Biochemist: The target is an IrrE N-terminal-like domain-containing protein from Pseudomonadaceae, and both chains are numbered sequentially.

Target: MTTPNEANHYDMRGHRVPAMSPSEIDFIAGRICKIFKLSRQSFSVQKIGTFINDLEENGIFIDCIDNDEWMMEDIARAMVDPQKGFIYMPEWMYEKLNRSDPEAVRIFLHELGHIFLCHRAMLHFSDTKGVLEEDSEWQADEFADSIIRKLKLRAPGAQLELKYF

Starting nanobody: EVQLVESGGGLVQTGDSLRLSCAASGSNAPTLLPAWFRQAPGKQRELVARVFKDVGPVYADFAKVRFTISRDTAKQTVYLQMSSLRPEDTAVYYCAVFGKSGEYWGQGTQVTVSS

The two are predicted to dock like this:
């Protein structure tokens, strides 16, 4: 080990934010589930539209972008403006969400994590002193995964059967 | 349509408190939950605080300790109580509502915090 800073450096995936432990994120995720009265059925094809409407009544919107206008197709399958409460996704991703596709559901919950954890838009760069629990992308992943665990949703792991290549 | 009017800004000293008000009127005004944003000179507009109808308040990191957002449903008014003000809080403060049909912003109220 050359220096302590080099040995302990964590490369941030997202913006640096105040640290949150898994248990703190799990508590918030549980509150969201209770408030919206979420269950496994809430994410079914029949009910996902009801949850989306409940979010709209709370000022959280999905802005569906034409596939031809989605300029991030090689980079991202969804985006969020957490401060305004808008989740952006191309038409094909929104269609997957409406079909209750497990990966689309997880991506959706990840973006909701940015909103409910009050993350900032892309105005700040990562700090070299960051740790995992200060990473906004990790926090959003943990939020999504906490809800998936609590509600026993289909995990994207069903699609990981392809890893038997 | 929706109209938002901010008030309560002014010139204060470091350490002072101010209470900003955002009065909402127009269609569905009793159900509106305006958010507070601010824009300092030369910077982009940034979220200060918002209230989700069912979830409650959420704050930007700089505001979590010093600012409190609250609502008076009867008056259709959202407040921002700002404490321990600092020069870096100097900005125009806006309230805003976002929806499918567009965004509605007030005209803003200036807050200036001197040393």
């Amino acid at each position: 080990m050359t220096t302590p800073n080099e040995a302990n450096h964590y490369d941030m995936r997202g913006h640096r934010v105040p640290a949150m432990s898994p248990s703190e994120i799990d508590f918030i995720a549980g509150r969201i589930c209770k408030i919206f009265k979420l269950s496994r059925q809430s994410f079914s094809v029949q009910k996902i539209g009801t949850f989306i409407n409940d979010l709209e009544e709370n000022g959280i919107f999905i802005d569906c972008i034409d596939n031809d206008e989605w300029m991030m197709e090689d980079i991202a399958r969804a985006m969020v403006d957490p401060q305004k409460g808008f989740i952006y996704m191309p038409e094909w991703m929104y269609e997957k969400l409406n079909r209750s596709d497990p990966e689309a559901v997880r991506i959706f919950l990840h973006e909701l994590g940015h909103i409910f954890l009050c993350h900032r838009a892309m105005l700040h760069f990562s700090d070299t002193k960051g740790v995992l629990e200060e990473d906004s992308e990790w926090q959003a992943d943990e939020f999504a995964d906490s809800i998936i665990r609590k509600l026993k949703l289909r995990a994207p792991g069903a699609q990981l059967e392809l890893k038997y290549f | 349509e929706v109209q938002l009017v901010e008030s309560g800004g002014g010139l204060v000293q470091t350490g002072d408190s101010l209470r900003l008000s955002c009065a909402a009127s127009g269609s569905n005004a009793p159900t509106l939950l305006p958010a507070w944003f601010r824009q300092a000179p030369g910077k982009q507009r940034e979220l200060v605080a918002r209230v989700f109808k069912d979830v409650g308040p959420v704050y930007a990191d700089f505001a979590k300790v010093r600012f409190t957002i609250s609502r008076d449903t009867a008056k259709q008014t959202v407040y921002l109580q700002m404490s321990s003000l600092r020069p870096e809080d100097t900005a125009v403060y806006y309230c805003a509502v976002f929806g499918k049909s567009g965004e509605y912003w007030g005209q803003g109220t200036q807050v200036t915090v001197s040393s």

Structural biologist: Every structure and outcome here is a computed prediction, with no binding measurements behind it.

Biochemist: Say we put K53→Y and V58→W into the binder. Gain, loss, or no real change?

Structural biologist: A large predicted loss. In the starting design, our reference, these CDR2 residues both meet the target: K53 forms a salt bridge with its E57, and V58 rests on its C118. The mutant has no reliable pose, so neither substitution can be singled out.

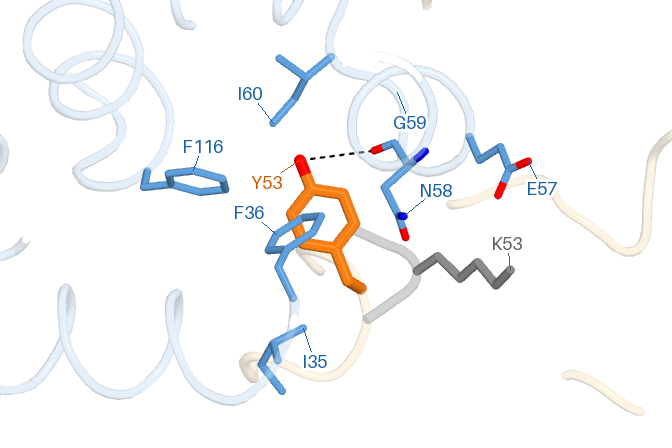
K53→Y near target E57 and N58, with the old side chain gray, the new one orange and target residues blue. Dashes in these pictures mark polar contacts in a single prediction; a bond that most other predictions lack is treated as absent in the text.

Biochemist: Does the L32→S mutant show enhanced affinity over the reference?

Structural biologist: No, predicted affinity is comparable. Neither side chain at this CDR1 position makes lasting contact with the target, and the reference stays.

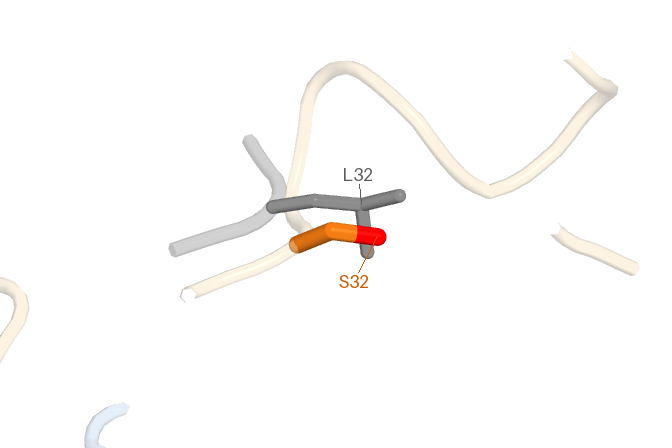
L32→S, with no target residue close enough to draw.

Biochemist: Is L32→S together with L33→P harmful or helpful?

Structural biologist: Helpful, the prediction says, and both enter the reference. Binder S32 now grazes target N58 and G59, while position 33 still has no steady contact. Proline restricts the backbone and may reshape CDR1, but the contacts alone don't explain the gain.

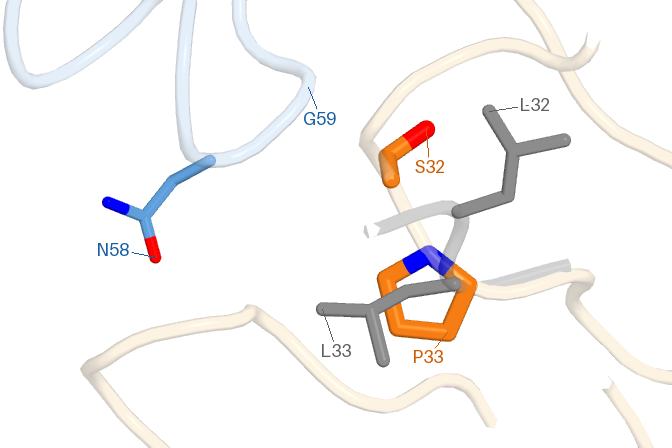
L32→S and L33→P near target N58 and G59.

Biochemist: Can the R50→T mutant out-bind this reference?

Structural biologist: No, it is predicted to fall far short. This CDR2 arginine hydrogen-bonds to the backbone of target Q83 and K84. Threonine loses that contact, probably for lack of reach. The pose shifts, and binder L47 also loses its backbone hydrogen bond to target Q83.

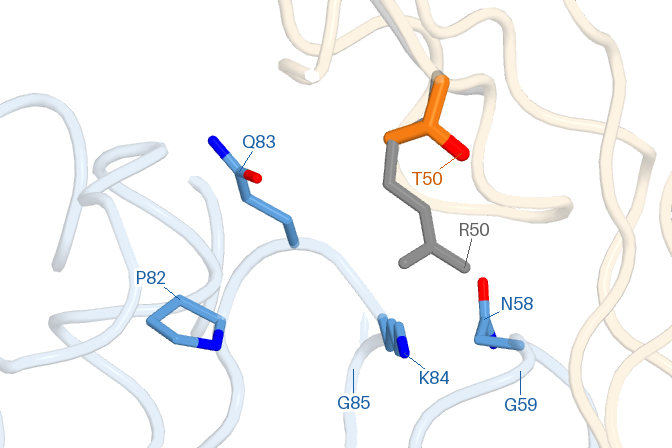
R50→T beside target P82, Q83 and K84.

Biochemist: What's the effect of F52→Q on binding?

Structural biologist: Negative, and strongly so in the model. This CDR2 phenylalanine lies against target I60, I115 and F116. With glutamine, no convincing pose emerges, presumably because a polar amide covers that hydrophobic patch poorly.

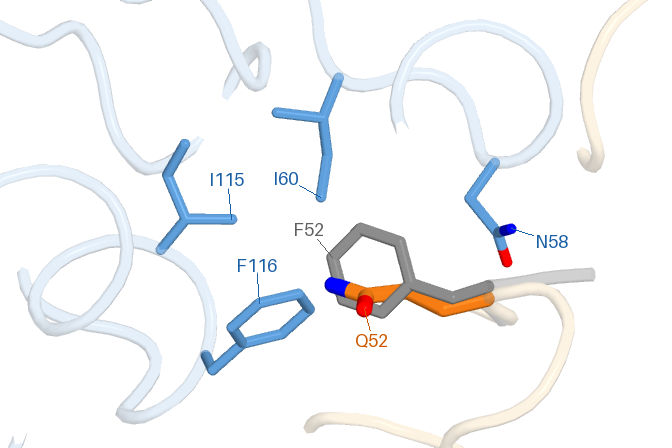
F52→Q laid onto the earlier pose, with target I60, I115 and F116.

Biochemist: What's the likely effect of V58→S?

Structural biologist: A predicted gain, and it carries forward. Valine sits against target C118, which serine only brushes. Binder R50 loses its bond to target K84, and binder V55 its contacts with target R31 and F116. Those losses don't explain an improvement, though a smaller side chain may let CDR2 settle more comfortably.

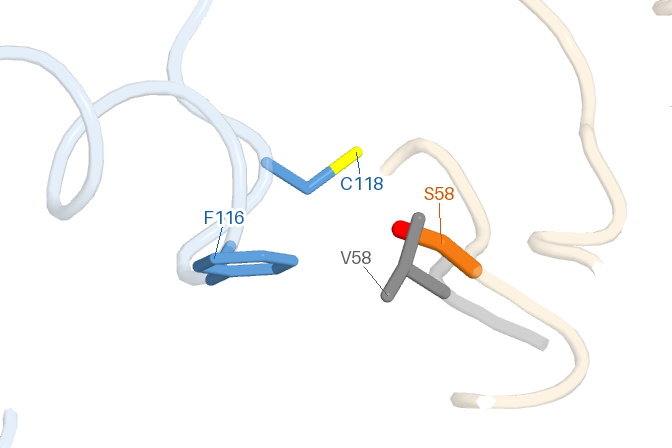
V58→S beside target F116 and C118.

Biochemist: Suppose we introduce V55→Q and E103→Q. Gain, loss, or no real change?

Structural biologist: A large computed loss. V55 in CDR2 nestles against target I32, I35 and F36, while E103 in CDR3 forms a salt bridge with target K84. The mutant cannot be placed reliably. Polarity on a greasy helix, the missing charge, or both could be responsible.

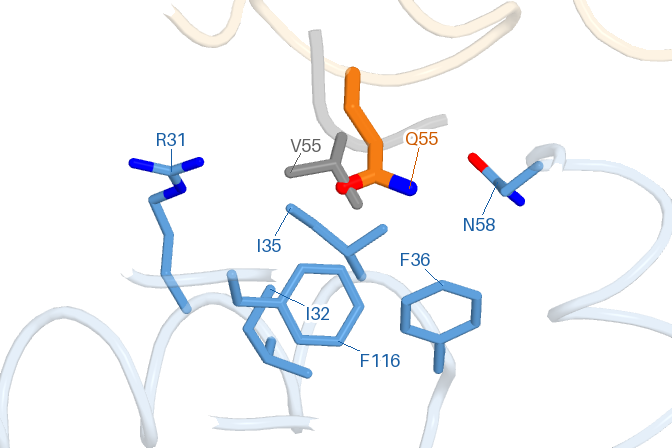
V55→Q laid onto the earlier pose, with target I32, I35 and F36.

Biochemist: Does F98→S enhance affinity over the reference?

Structural biologist: No, predicted affinity is greatly diminished. The CDR3 ring leans on target K84, whereas serine merely skims target F61, K84 and F86. Binder K53 also loses its salt bridge to target E57. Serine probably offers too little surface to the lysine's hydrocarbon stem.

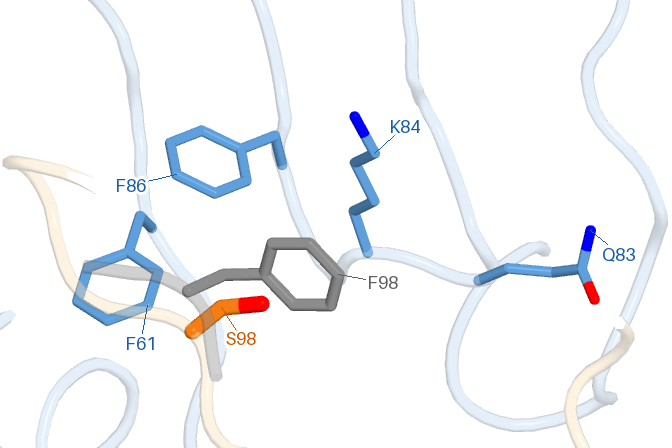
F98→S near target F61, K84 and F86.

Biochemist: Is S58→T harmful or helpful?

Structural biologist: Harmful, according to the model. Serine lightly touches target C118, and threonine adds only a glancing contact with target F116. A salt bridge appears between binder E46 and target R120, so the contacts don't account for the loss. Threonine and valine both branch next to the backbone, which may fit poorly here.

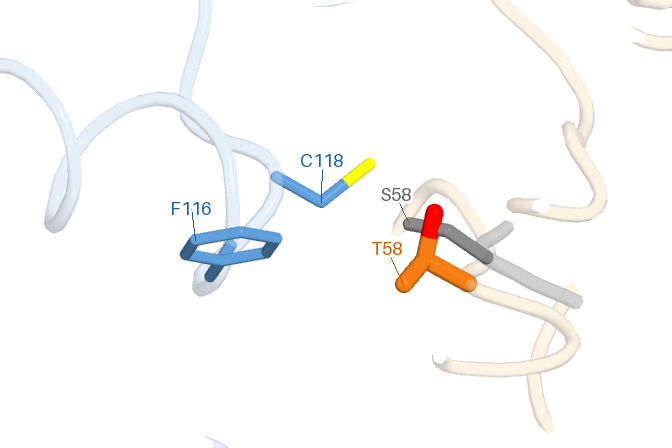
S58→T beside target F116 and C118.

Biochemist: Can the S32→L reversion out-bind the reference?

Structural biologist: No, it falls short in the prediction. Serine brushes target E57, N58 and G59, while leucine holds no steady contact. So serine does appear to matter with binder P33 beside it, although it makes no real difference alone.

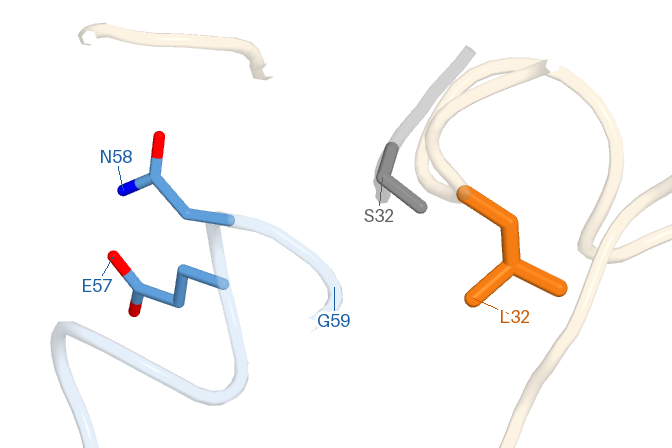
S32→L near target E57, N58 and G59.

Biochemist: What do T31→N and V55→L together do to binding?

Structural biologist: Negative, as modelled. T31 in CDR1 hydrogen-bonds to the backbone of target E57, and asparagine loses that contact. At binder position 55, leucine keeps target I32 and I35 but trades F36 for F116. Either substitution could carry the cost.

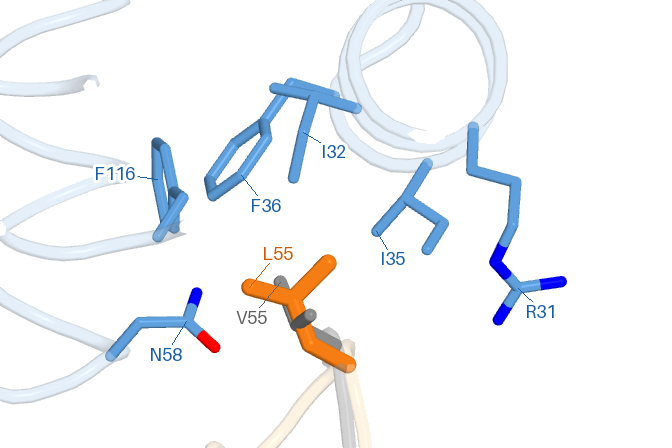
V55→L among target I32, I35, F36 and F116.

Biochemist: What's the likely effect of F52→W?

Structural biologist: A predicted loss. Tryptophan retains phenylalanine's contacts with target I60 and I115 but gives up F116. Binder S32 and K100 gain contacts, while L47 loses its hydrogen bond and K53 its salt bridge. Taken with glutamine, this suggests the patch needs a hydrophobic group of a particular size.

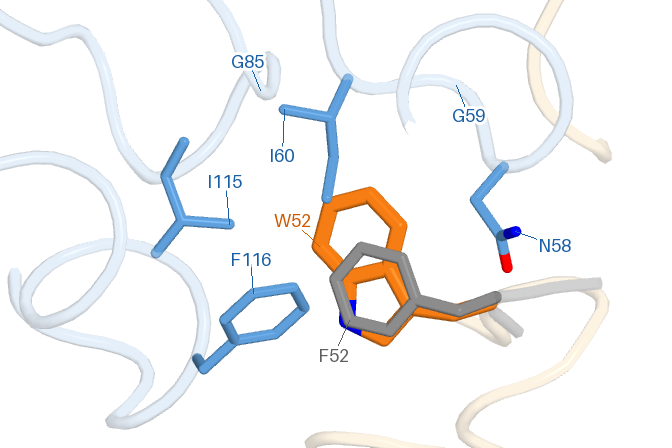
F52→W among target I60, I115 and F116.

Biochemist: Say we engineer in G56→L. Gain, loss, or no real change?

Structural biologist: A computed gain, making this the reference. The CDR2 glycine has no stable contact, whereas leucine reaches target I32 and I35, plausibly burying more of that hydrophobic helix. Binder K53 gains packing against target I35 and F36 and drops its salt bridge to target E57. Binder D54 loses its hydrogen bonds to target N58, but the added packing seems to outweigh these costs.

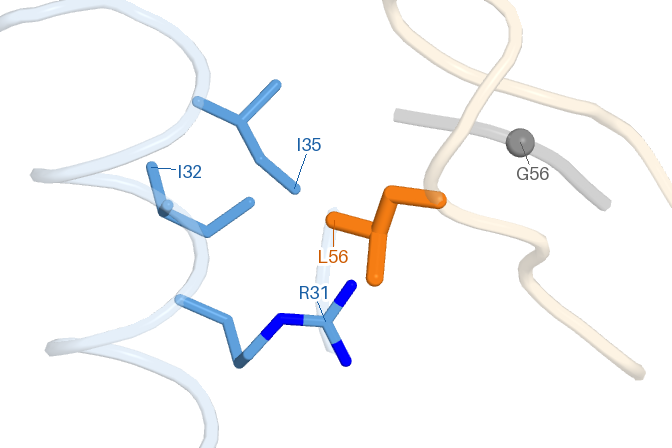
G56→L beside target R31, I32 and I35.

Biochemist: Does the Y59→D mutant show enhanced affinity over that reference?

Structural biologist: No, modelled affinity is diminished. The CDR2 tyrosine just grazes target C118. Aspartate instead meets target F27, and binder F62 picks up target E24 and F27. Meanwhile binder T31, K53 and L56 lose contacts with target E57, N58 and I32, respectively. The tyrosine may help orient the binder despite touching so little.

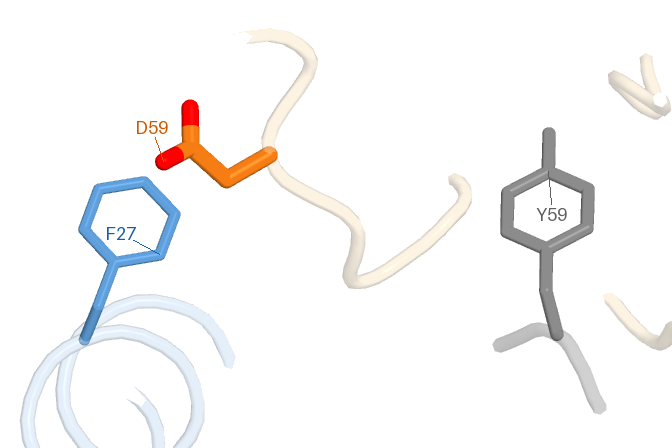
Y59→D near target F27, with the old binder laid onto the new pose.

Biochemist: Is F98→Y harmful or helpful?

Structural biologist: Harmful, by prediction. Both rings rest on target K84, and binder L56 gains contact with target R31. However, binder E103 loses its packing against target K84, and binder T31 its bond to target E57. The added hydroxyl may disturb the fit, and both tyrosine and serine suggest that a nonpolar ring suits this spot.

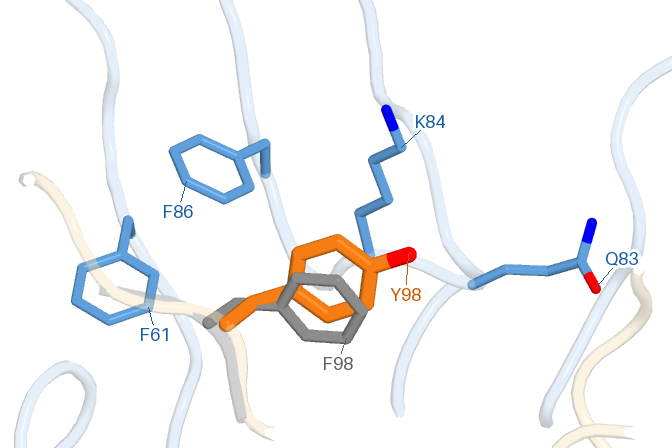
F98→Y near target F61, K84 and F86.

Biochemist: Can a mutant with S32→A and R50→W out-bind the reference?

Structural biologist: No, it is predicted to fall far short, with no dependable pose. In the reference, binder S32 shares a backbone hydrogen bond with target E57, and binder R50 bonds to the backbone of target P82 and Q83. The R50→T result makes losing arginine a suspect, but this pair doesn't separate the causes.

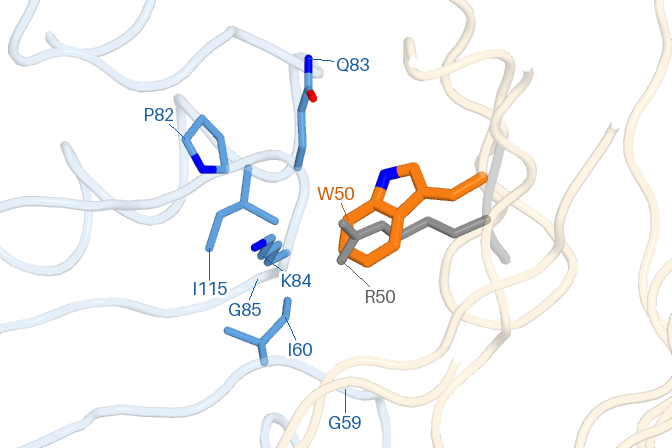
R50→W beside target P82, Q83 and K84.

Biochemist: Which design comes out best overall?

Structural biologist: The one carrying L32→S, L33→P, G56→L and V58→S. It is predicted to bind far better than the start, with a confidently modelled interface.

Final sequence: EVQLVESGGGLVQTGDSLRLSCAASGSNAPTSPPAWFRQAPGKQRELVARVFKDVLPSYADFAKVRFTISRDTAKQTVYLQMSSLRPEDTAVYYCAVFGKSGEYWGQGTQVTVSS

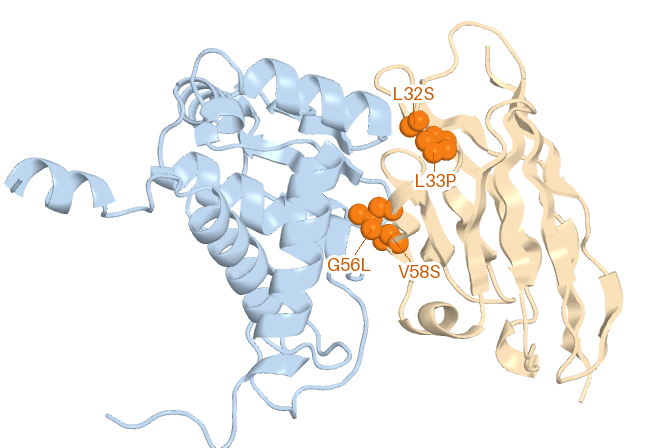
The final complex, with the target pale blue, the binder pale orange and side chains that differ from the start as orange spheres.

Biochemist: So what does this target want from a binder?

Structural biologist: The predictions favor hydrophobic coverage from CDR2: phenylalanine at 52 against target I60 and F116, with valine at 55 and leucine at 56 on the target helix bearing I32 and I35. For the target loop from P82 to K84, they favor arginine at binder position 50 to bond with the backbone and phenylalanine at 98 to cover the lysine. Around these, binder K53, K100 and E103 form salt bridges with target D54, E56 and K84, respectively, though no mutant isolates their value.

They also favor a small serine at binder position 58, and serine at 32 paired with proline at 33. They disfavor replacing binder R50, putting a polar or larger residue at 52 or 98, branching at 58, and aspartate at 59.